Student: What surface does this 63-residue minibinder cover? The target is an alphaproteobacterial transcriptional regulator with an XRE-family HTH domain.

Target sequence: MSDPLGDAADSFALNIGKRIRYFRGLRGLSLSELSRQSSIAKGTLSRLESGQGNPTIMTLASLALVLDVTPSDFIQSMPGSSTSDARSLAGPGLQMLFIHRTVSNAVWELYETTIPALKEPIVSKTHRGVEHLLMLDGEAEVGPINGPVWIKSGQHTSFAGDVPHLYWSPKGPSRLYLMMEYPLSESSQDDKP

Starting binder: SEELEELLKEFKESDNFYKGFFKVLEYLIKKGFSDDRIIEILIVVVDTALRPGFVENIQSLVN

A model of the two together, with the target as the first chain:
């Protein structure tokens, strides 16, 4: 009776089912319509939404495609609940709100980001990938420490995260979109000859 | 590592997503990653399981 792993799996399955139903509701789809579009039997979908199914990763991927989300959207908490501290992922001092992740030739993550008004620049640790920034409101100096650029509303810049980089908004807080581009693998991203 | 490689192949091919997912989670906990890093890695695992180079990409994130 007391199987802690089994109990955790049951709770996890219930949460996944709730998220499938949630996204189906956002699309305005009935179970019959989702079944038709995903090619998954209606009874299977009903069991999944009630937390009683046993999906494969392929099943979750098929549902994600139809519902215009990613498979990991099913394993995360409901929208507005924290699954991780966004500040710890992108650098100290930045106020970041996760918006969306997609996977194609790389892992792409979009955040709405506020650079607070500070006398000193925020200097971030190095990381894999590339940062793409689009200033929405305000102006700030951003980029590699040895070559940062000043961007204003409507302007954008990109830089590799593998060198120390800074964010500095001395005239007031700045709000921007920050998109992280994480490579999947160096060998998997080469063009075919 | 060979242990991680086998777990990821099992995850991709498993007829029981929950079991495969928790085995990968348990491995990451044993490796001593922070909670935030574990969540980050698991998101990539779930989202890239059906992509080419899946195992190699996750190994790069873990190592």
């Amino acid at each position: 009776m007391s199987d802690p792993l089994g109990d955790a799996a049951d709770s996890f399955a219930l949460n996944i089912g709730k998220r499938i139903r949630y996204f189906r509701g956002l699309r305005g789809l009935s179970l019959s319509e989702l079944s038709r579009q995903s090619s998954i039997a209606k009874g299977t979908l009903s069991r999944l939404e009630s937390g009683q199914g046993n999906p494969t990763i392929m099943t979750l991927a098929s549902l994600a495609l139809v519902l215009d989300v990613t498979p990991s959207d099913f394993i995360q908490s409901m929208p507005g609940s924290s699954t991780s501290d966004a500040r710890s992922l992108a650098g100290p001092g930045l106020q970041m709100l996760f918006i969306h992740r997609t996977v194609s030739n790389a892992v792409w993550e979009l955040y709405e980001t506020t650079i607070p008004a500070l006398k000193e620049p925020i200097v971030s640790k190095t990381h894999r990938g590339v940062e793409h920034l689009l200033m929405l409101d305000g102006e700030a100096e951003v980029g590699p420490i040895n070559g940062p650029v000043w961007i204003k509303s409507g302007q954008h810049t990109s830089f590799a995260g593998d060198v120390p980089h800074l964010y500095w908004s001395p005239k007031g807080p700045s709000r921007l979109y920050l998109m992280m581009e994480y490579p999947l693998s160096e060998s998997s991203q080469d063009d075919k000859p | 590592s060979e242990e991680l490689e086998e777990l990821l192949k099992e995850f991709k091919e498993s007829d029981n997503f929950y079991k495969g997912f928790f085995k990968v989670l348990e491995y990451l906990i044993k490796k001593g990653f922070s909670d935030d890093r574990i969540i980050e890695i698991l998101i990539v695992v779930v989202d890239t399981a059906l992509r080419p180079g899946f195992v190699e990409n996750i190994q790069s994130l873990v190592n």

Tutor: It covers a largely hydrophobic patch formed by the target's helical F12, I16, I57 and I75 and the loop around P55, extending past S72 to R101 on a strand. All structures and binding effects here are computed, not measured.

Student: What does the binder mutation I43->V do?

Tutor: The mutant underperforms in silico. I43, on helix 3, packs against the target's S72 and R101. Valine, a carbon shorter, reaches only S72, and the binder shifts, losing the contact between its N16 and the target's N54. Reach seems to matter here.

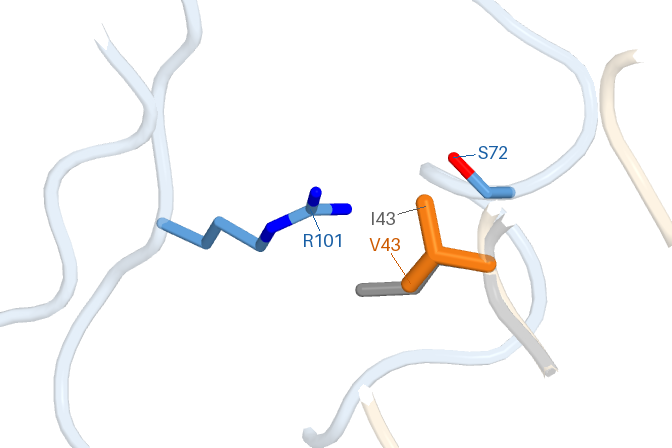
I43->V near the target's S72 and R101, with the old side chain gray, the new one orange and target residues blue. Throughout, dashed lines are the polar contacts of just the one model drawn; some don't hold up in repeat predictions, and the text doesn't count them.

Student: And F17->Q, on helix 2?

Tutor: It is predicted to be very harmful. F17 nestles among the target's F12, I16, P55, T56, I57, L60 and I75, with a backbone hydrogen bond to P55. With glutamine, no reliable binding position emerges, probably because a polar amide replaces the ring poorly in such greasy surroundings.

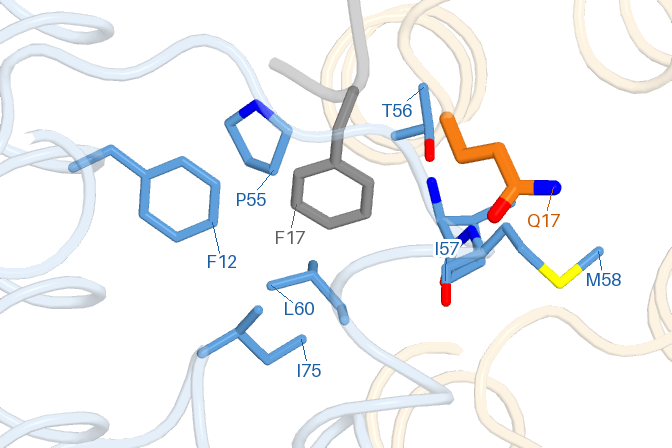
F17->Q, overlaid on the earlier complex, with target residues including F12, P55, I57 and I75.

Student: What about Y18->F next door?

Tutor: The modelled interface deteriorates sharply. Y18 lies against the target's F12, A13, I16 and P55, while the mutant cannot be placed confidently. Only the hydroxyl is removed, so it appears important, though no hydrogen bond to the target explains why.

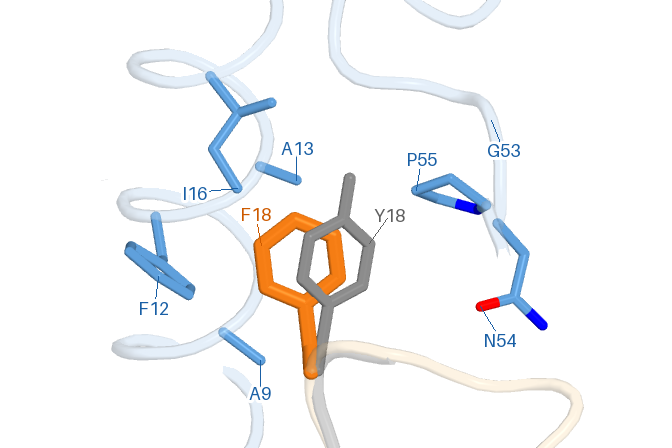
Y18->F, overlaid on the earlier complex, near the target's F12, A13, I16 and P55.

Student: How does D36->E fare?

Tutor: It is expected to reduce affinity greatly. The binder shifts, yet neither acid at this helix 3 position touches the target consistently, so the contacts leave the loss unexplained.

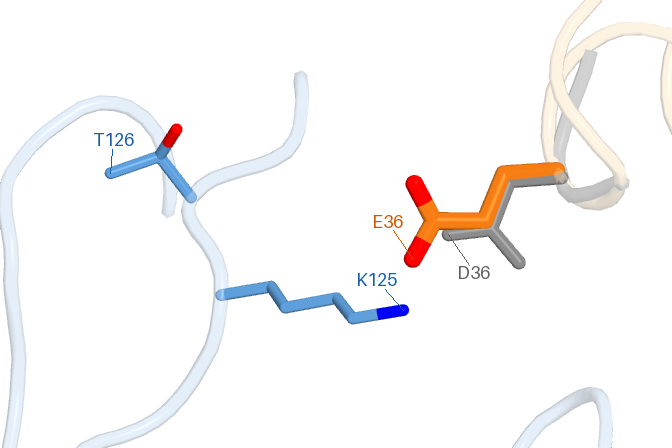
D36->E near the target's K125 and T126.

Student: And F21->Y, on helix 2?

Tutor: This mutant outperforms the starting design in silico and becomes the current lead. Both rings pack against the target's F12 and I75. Tyrosine preserves that packing and adds a hydroxyl that might suit a partly exposed edge, but no new contact accounts for the gain.

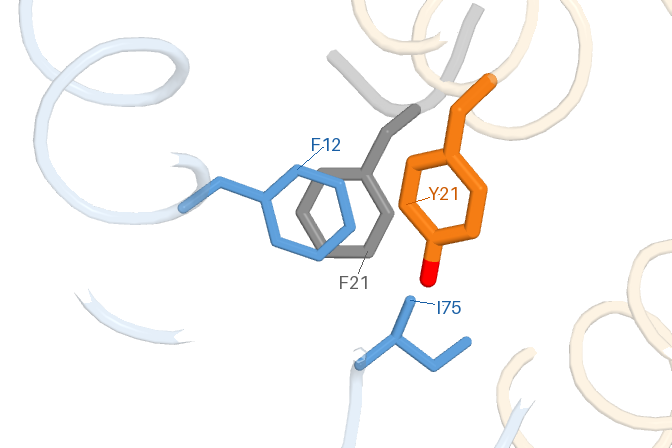
F21->Y beside the target's F12 and I75.

Student: What happens with S14->G?

Tutor: Relative to the current lead, the modelled interface deteriorates badly. Either residue only grazes the target's T56, but the binder moves, separating its E40 from the target's V107 and its I43 from V103. Glycine may loosen the loop leading into helix 2.

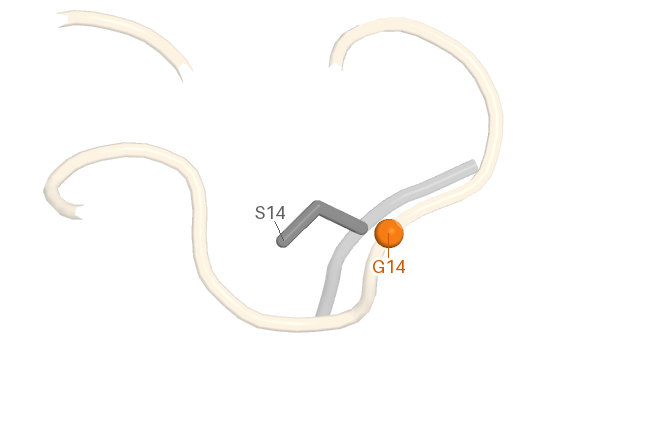
S14->G, with no target residue close enough to show.

Student: And K12->R, on helix 1?

Tutor: It is predicted to be harmless, with no real gain, and is not kept. Both long, positive side chains just brush the target's I57, so the swap changes little.

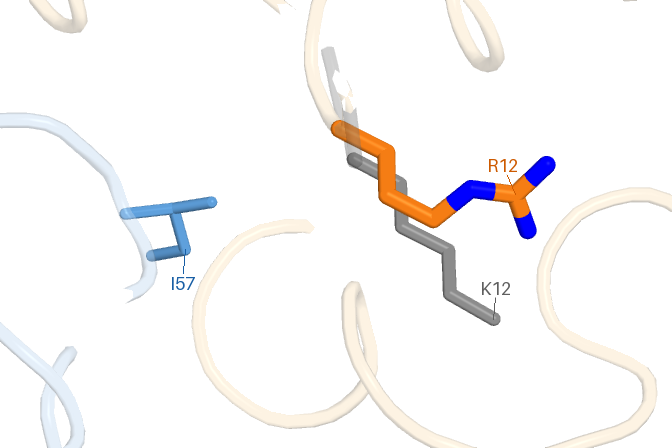
K12->R near the target's I57.

Student: What does D35->E do?

Tutor: The mutant underperforms severely in silico. D35 has no lasting target contact, yet glutamate leaves the binding position uncertain. Aspartate might stabilize the start of helix 3, but the contacts offer no explanation.

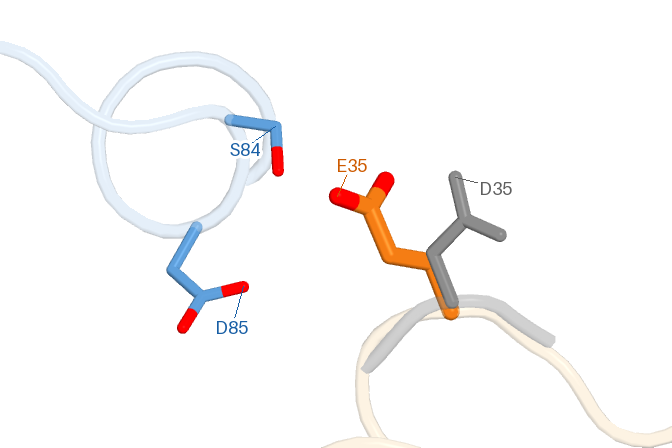
D35->E, overlaid on the earlier complex, near the target's S84 and D85.

Student: How about reversing a charge with E6->K?

Tutor: A large reduction in affinity is expected. Neither residue at this helix 1 position engages the target steadily. Altered charge balance within the binder is one untested possibility.

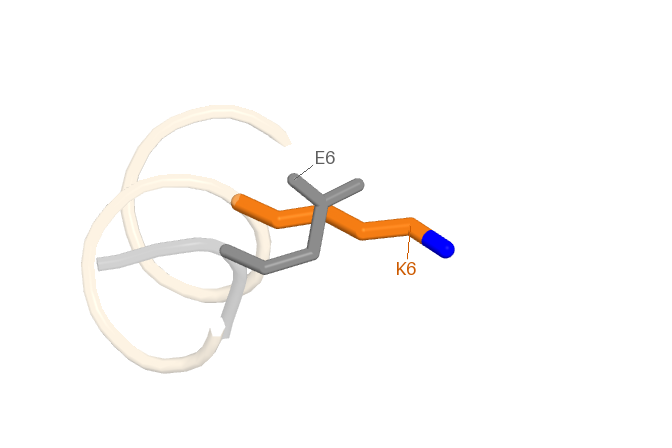
E6->K, with no target residue close enough to show.

Student: And F33->M?

Tutor: That is predicted to be harmful. F33, in a binder loop, skims the target's D191, and methionine makes no consistent contact. So faint a touch explains little; the ring may instead support the binder's fold.

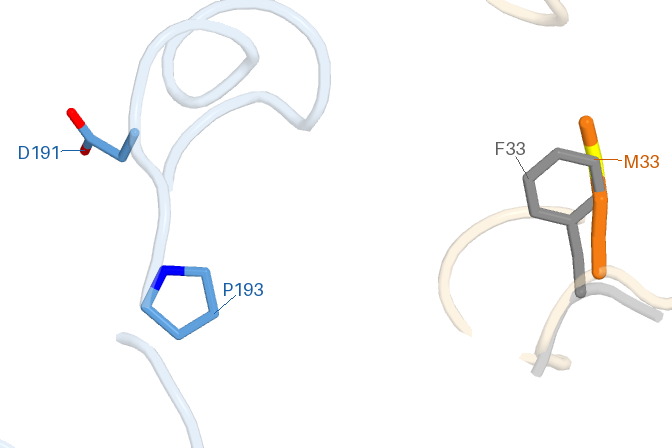
F33->M near the target's D191 and P193.

Student: What about Q59->M, on helix 4?

Tutor: In silico, it underperforms by a wide margin. Neither side chain stays in touch with the target. Elsewhere, the binder's F22 loses contact with the target's A8, but the link to this mutation is unclear.

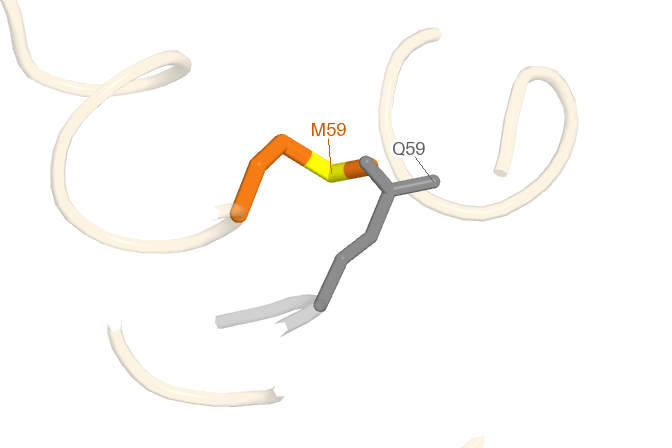
Q59->M, with no target residue close enough to show.

Student: How does E40->I turn out?

Tutor: The modelled interface deteriorates. E40, on helix 3, packs against the target's V107 and forms a salt bridge with R128. Isoleucine meets W108 and L110 instead, as the binder shifts. Its V44 gains the target's Y177, but its I43 loses R101 and V103. The new hydrophobic packing apparently does not repay the lost charge pair and contacts.

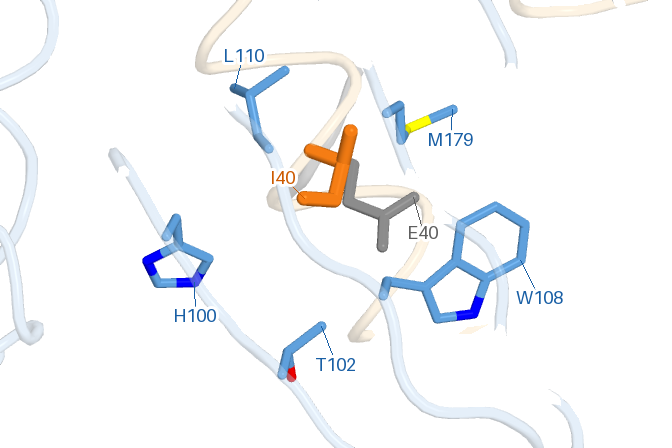
E40->I with target residues including W108 and L110.

Student: And Y21->V?

Tutor: It is expected to reduce affinity drastically. Y21 rests on the target's F12 and I75, whereas the valine mutant finds no dependable placement. Since phenylalanine and tyrosine both make those contacts, a small branched side chain probably cannot fill the space.

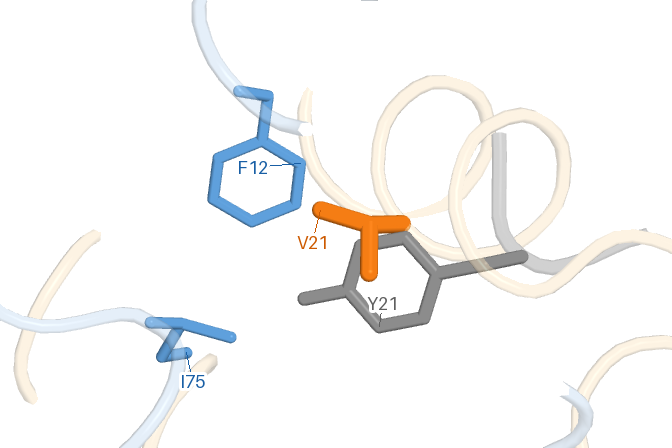
Y21->V beside the target's F12 and I75.

Student: What does L25->E do, on helix 2?

Tutor: It is predicted to be helpful, and joins F21->Y in the current lead. Neither residue contacts the target steadily, but the binder repositions. Its R51 now packs against the target's S104 and hydrogen-bonds to that residue's backbone, and its N57 meets the target's L184. Meanwhile, binder E40 leaves V107 and binder I43 leaves V103. The benefit may come from this exchange, though how glutamate prompts it is unclear.

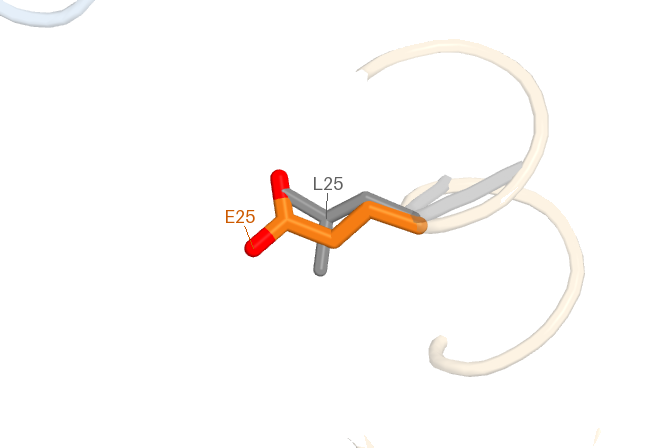
L25->E, with no target residue close enough to show.

Student: And F17->N?

Tutor: The mutant falls far behind, strongly underperforming the current lead in silico. Asparagine hydrogen-bonds to the target's backbone at P55 and T56 and touches T56 and I57, but gives up the ring's packing on F12, I16, L60 and I75. The binder shifts, losing the R51 and N57 contacts while regaining those of E40 and I43, and its Y18 reaches the target's A9. As with glutamine, an amide seems a poor substitute for hydrophobic bulk.

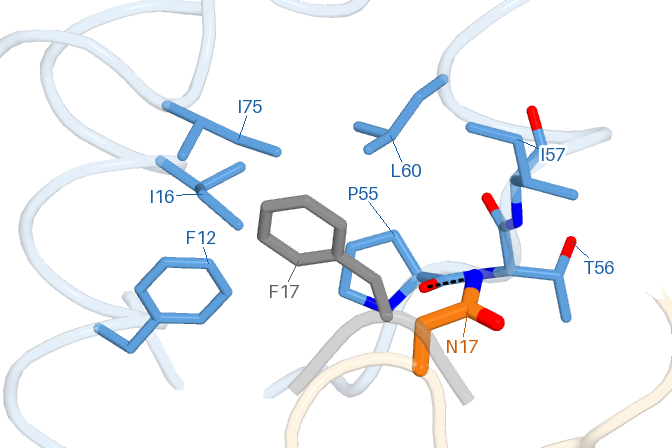
F17->N among the target's F12, I16, P55, T56, I57, L60 and I75.

Student: What about V46->A, on helix 3?

Tutor: Alanine is expected to reduce affinity. V46 packs against the target's P71, S72 and I75, while the lone methyl reaches only S72, probably leaving a gap. Again the binder moves, trading its R51 and N57 contacts for the earlier ones of E40 and I43.

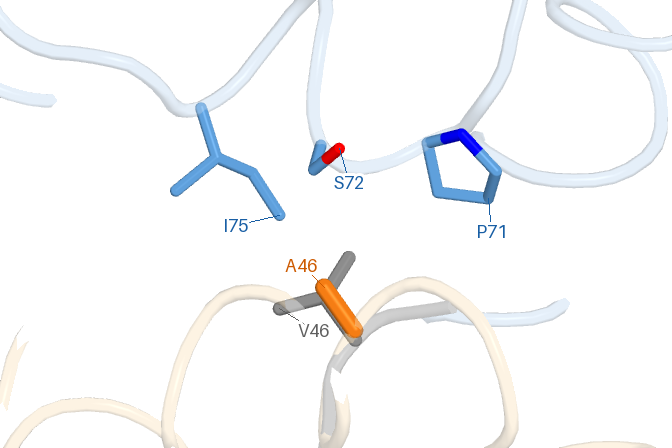
V46->A beside the target's P71, S72 and I75.

Student: And D47->K?

Tutor: It is predicted to be highly harmful. D47, on helix 3, hydrogen-bonds to both the side chain and backbone of the target's S72. With lysine, no convincing complex emerges. Its amine cannot accept those bonds, and the target's nearby R101 may repel it.

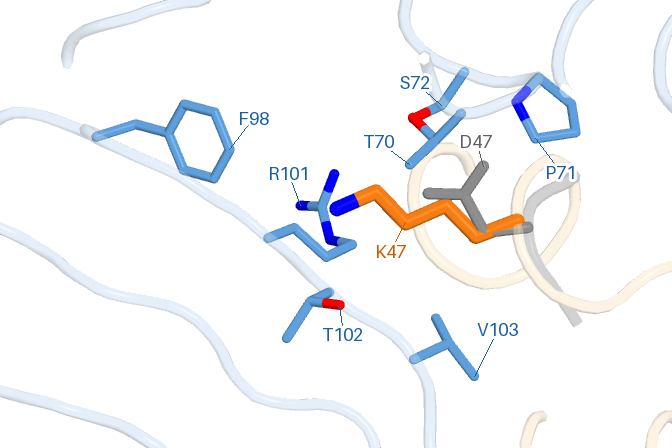
D47->K, overlaid on the earlier complex, with target residues including S72 and R101.

Student: Which design comes out best overall?

Tutor: The one carrying F21->Y/L25->E. It outperforms the starting design by far in silico, and its interface is predicted with confidence.

Final binder: SEELEELLKEFKESDNFYKGYFKVEEYLIKKGFSDDRIIEILIVVVDTALRPGFVENIQSLVN

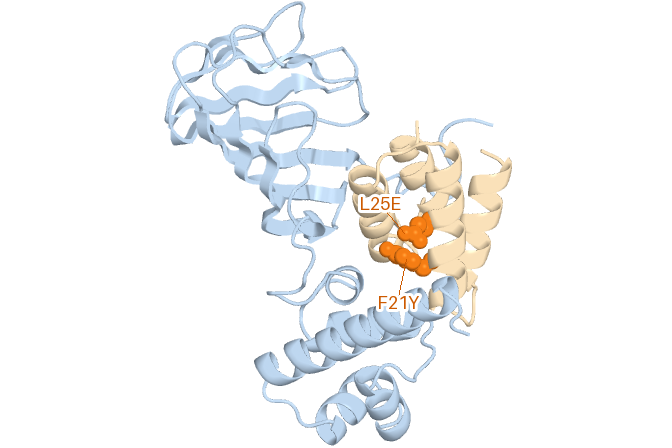
The final complex, with the target pale blue, the binder pale orange and the side chains changed from the start as orange spheres.

Student: So what does this target want from a binder?

Tutor: The predictions favor aromatic side chains on helix 2 over the target's patch around F12: phenylalanine at binder position 17 and tyrosine at 18 and 21. On helix 3, they favor the full bulk of I43 and V46 around the target's S72, with D47 accepting its hydrogen bonds. They also prefer glutamate at 40 and at 25, the latter apparently acting indirectly. In the final model, binder R51 extends the interface to the target's S104 and E186, and binder N57 to L184 and S185, though neither is tested by mutation.

The predictions argue against amides at 17, smaller side chains at 21, 43 or 46, lysine at 47 and glycine at 14. They also caution against treating positions with little target contact as free to change, since even the conservative D35->E and D36->E carry large predicted penalties.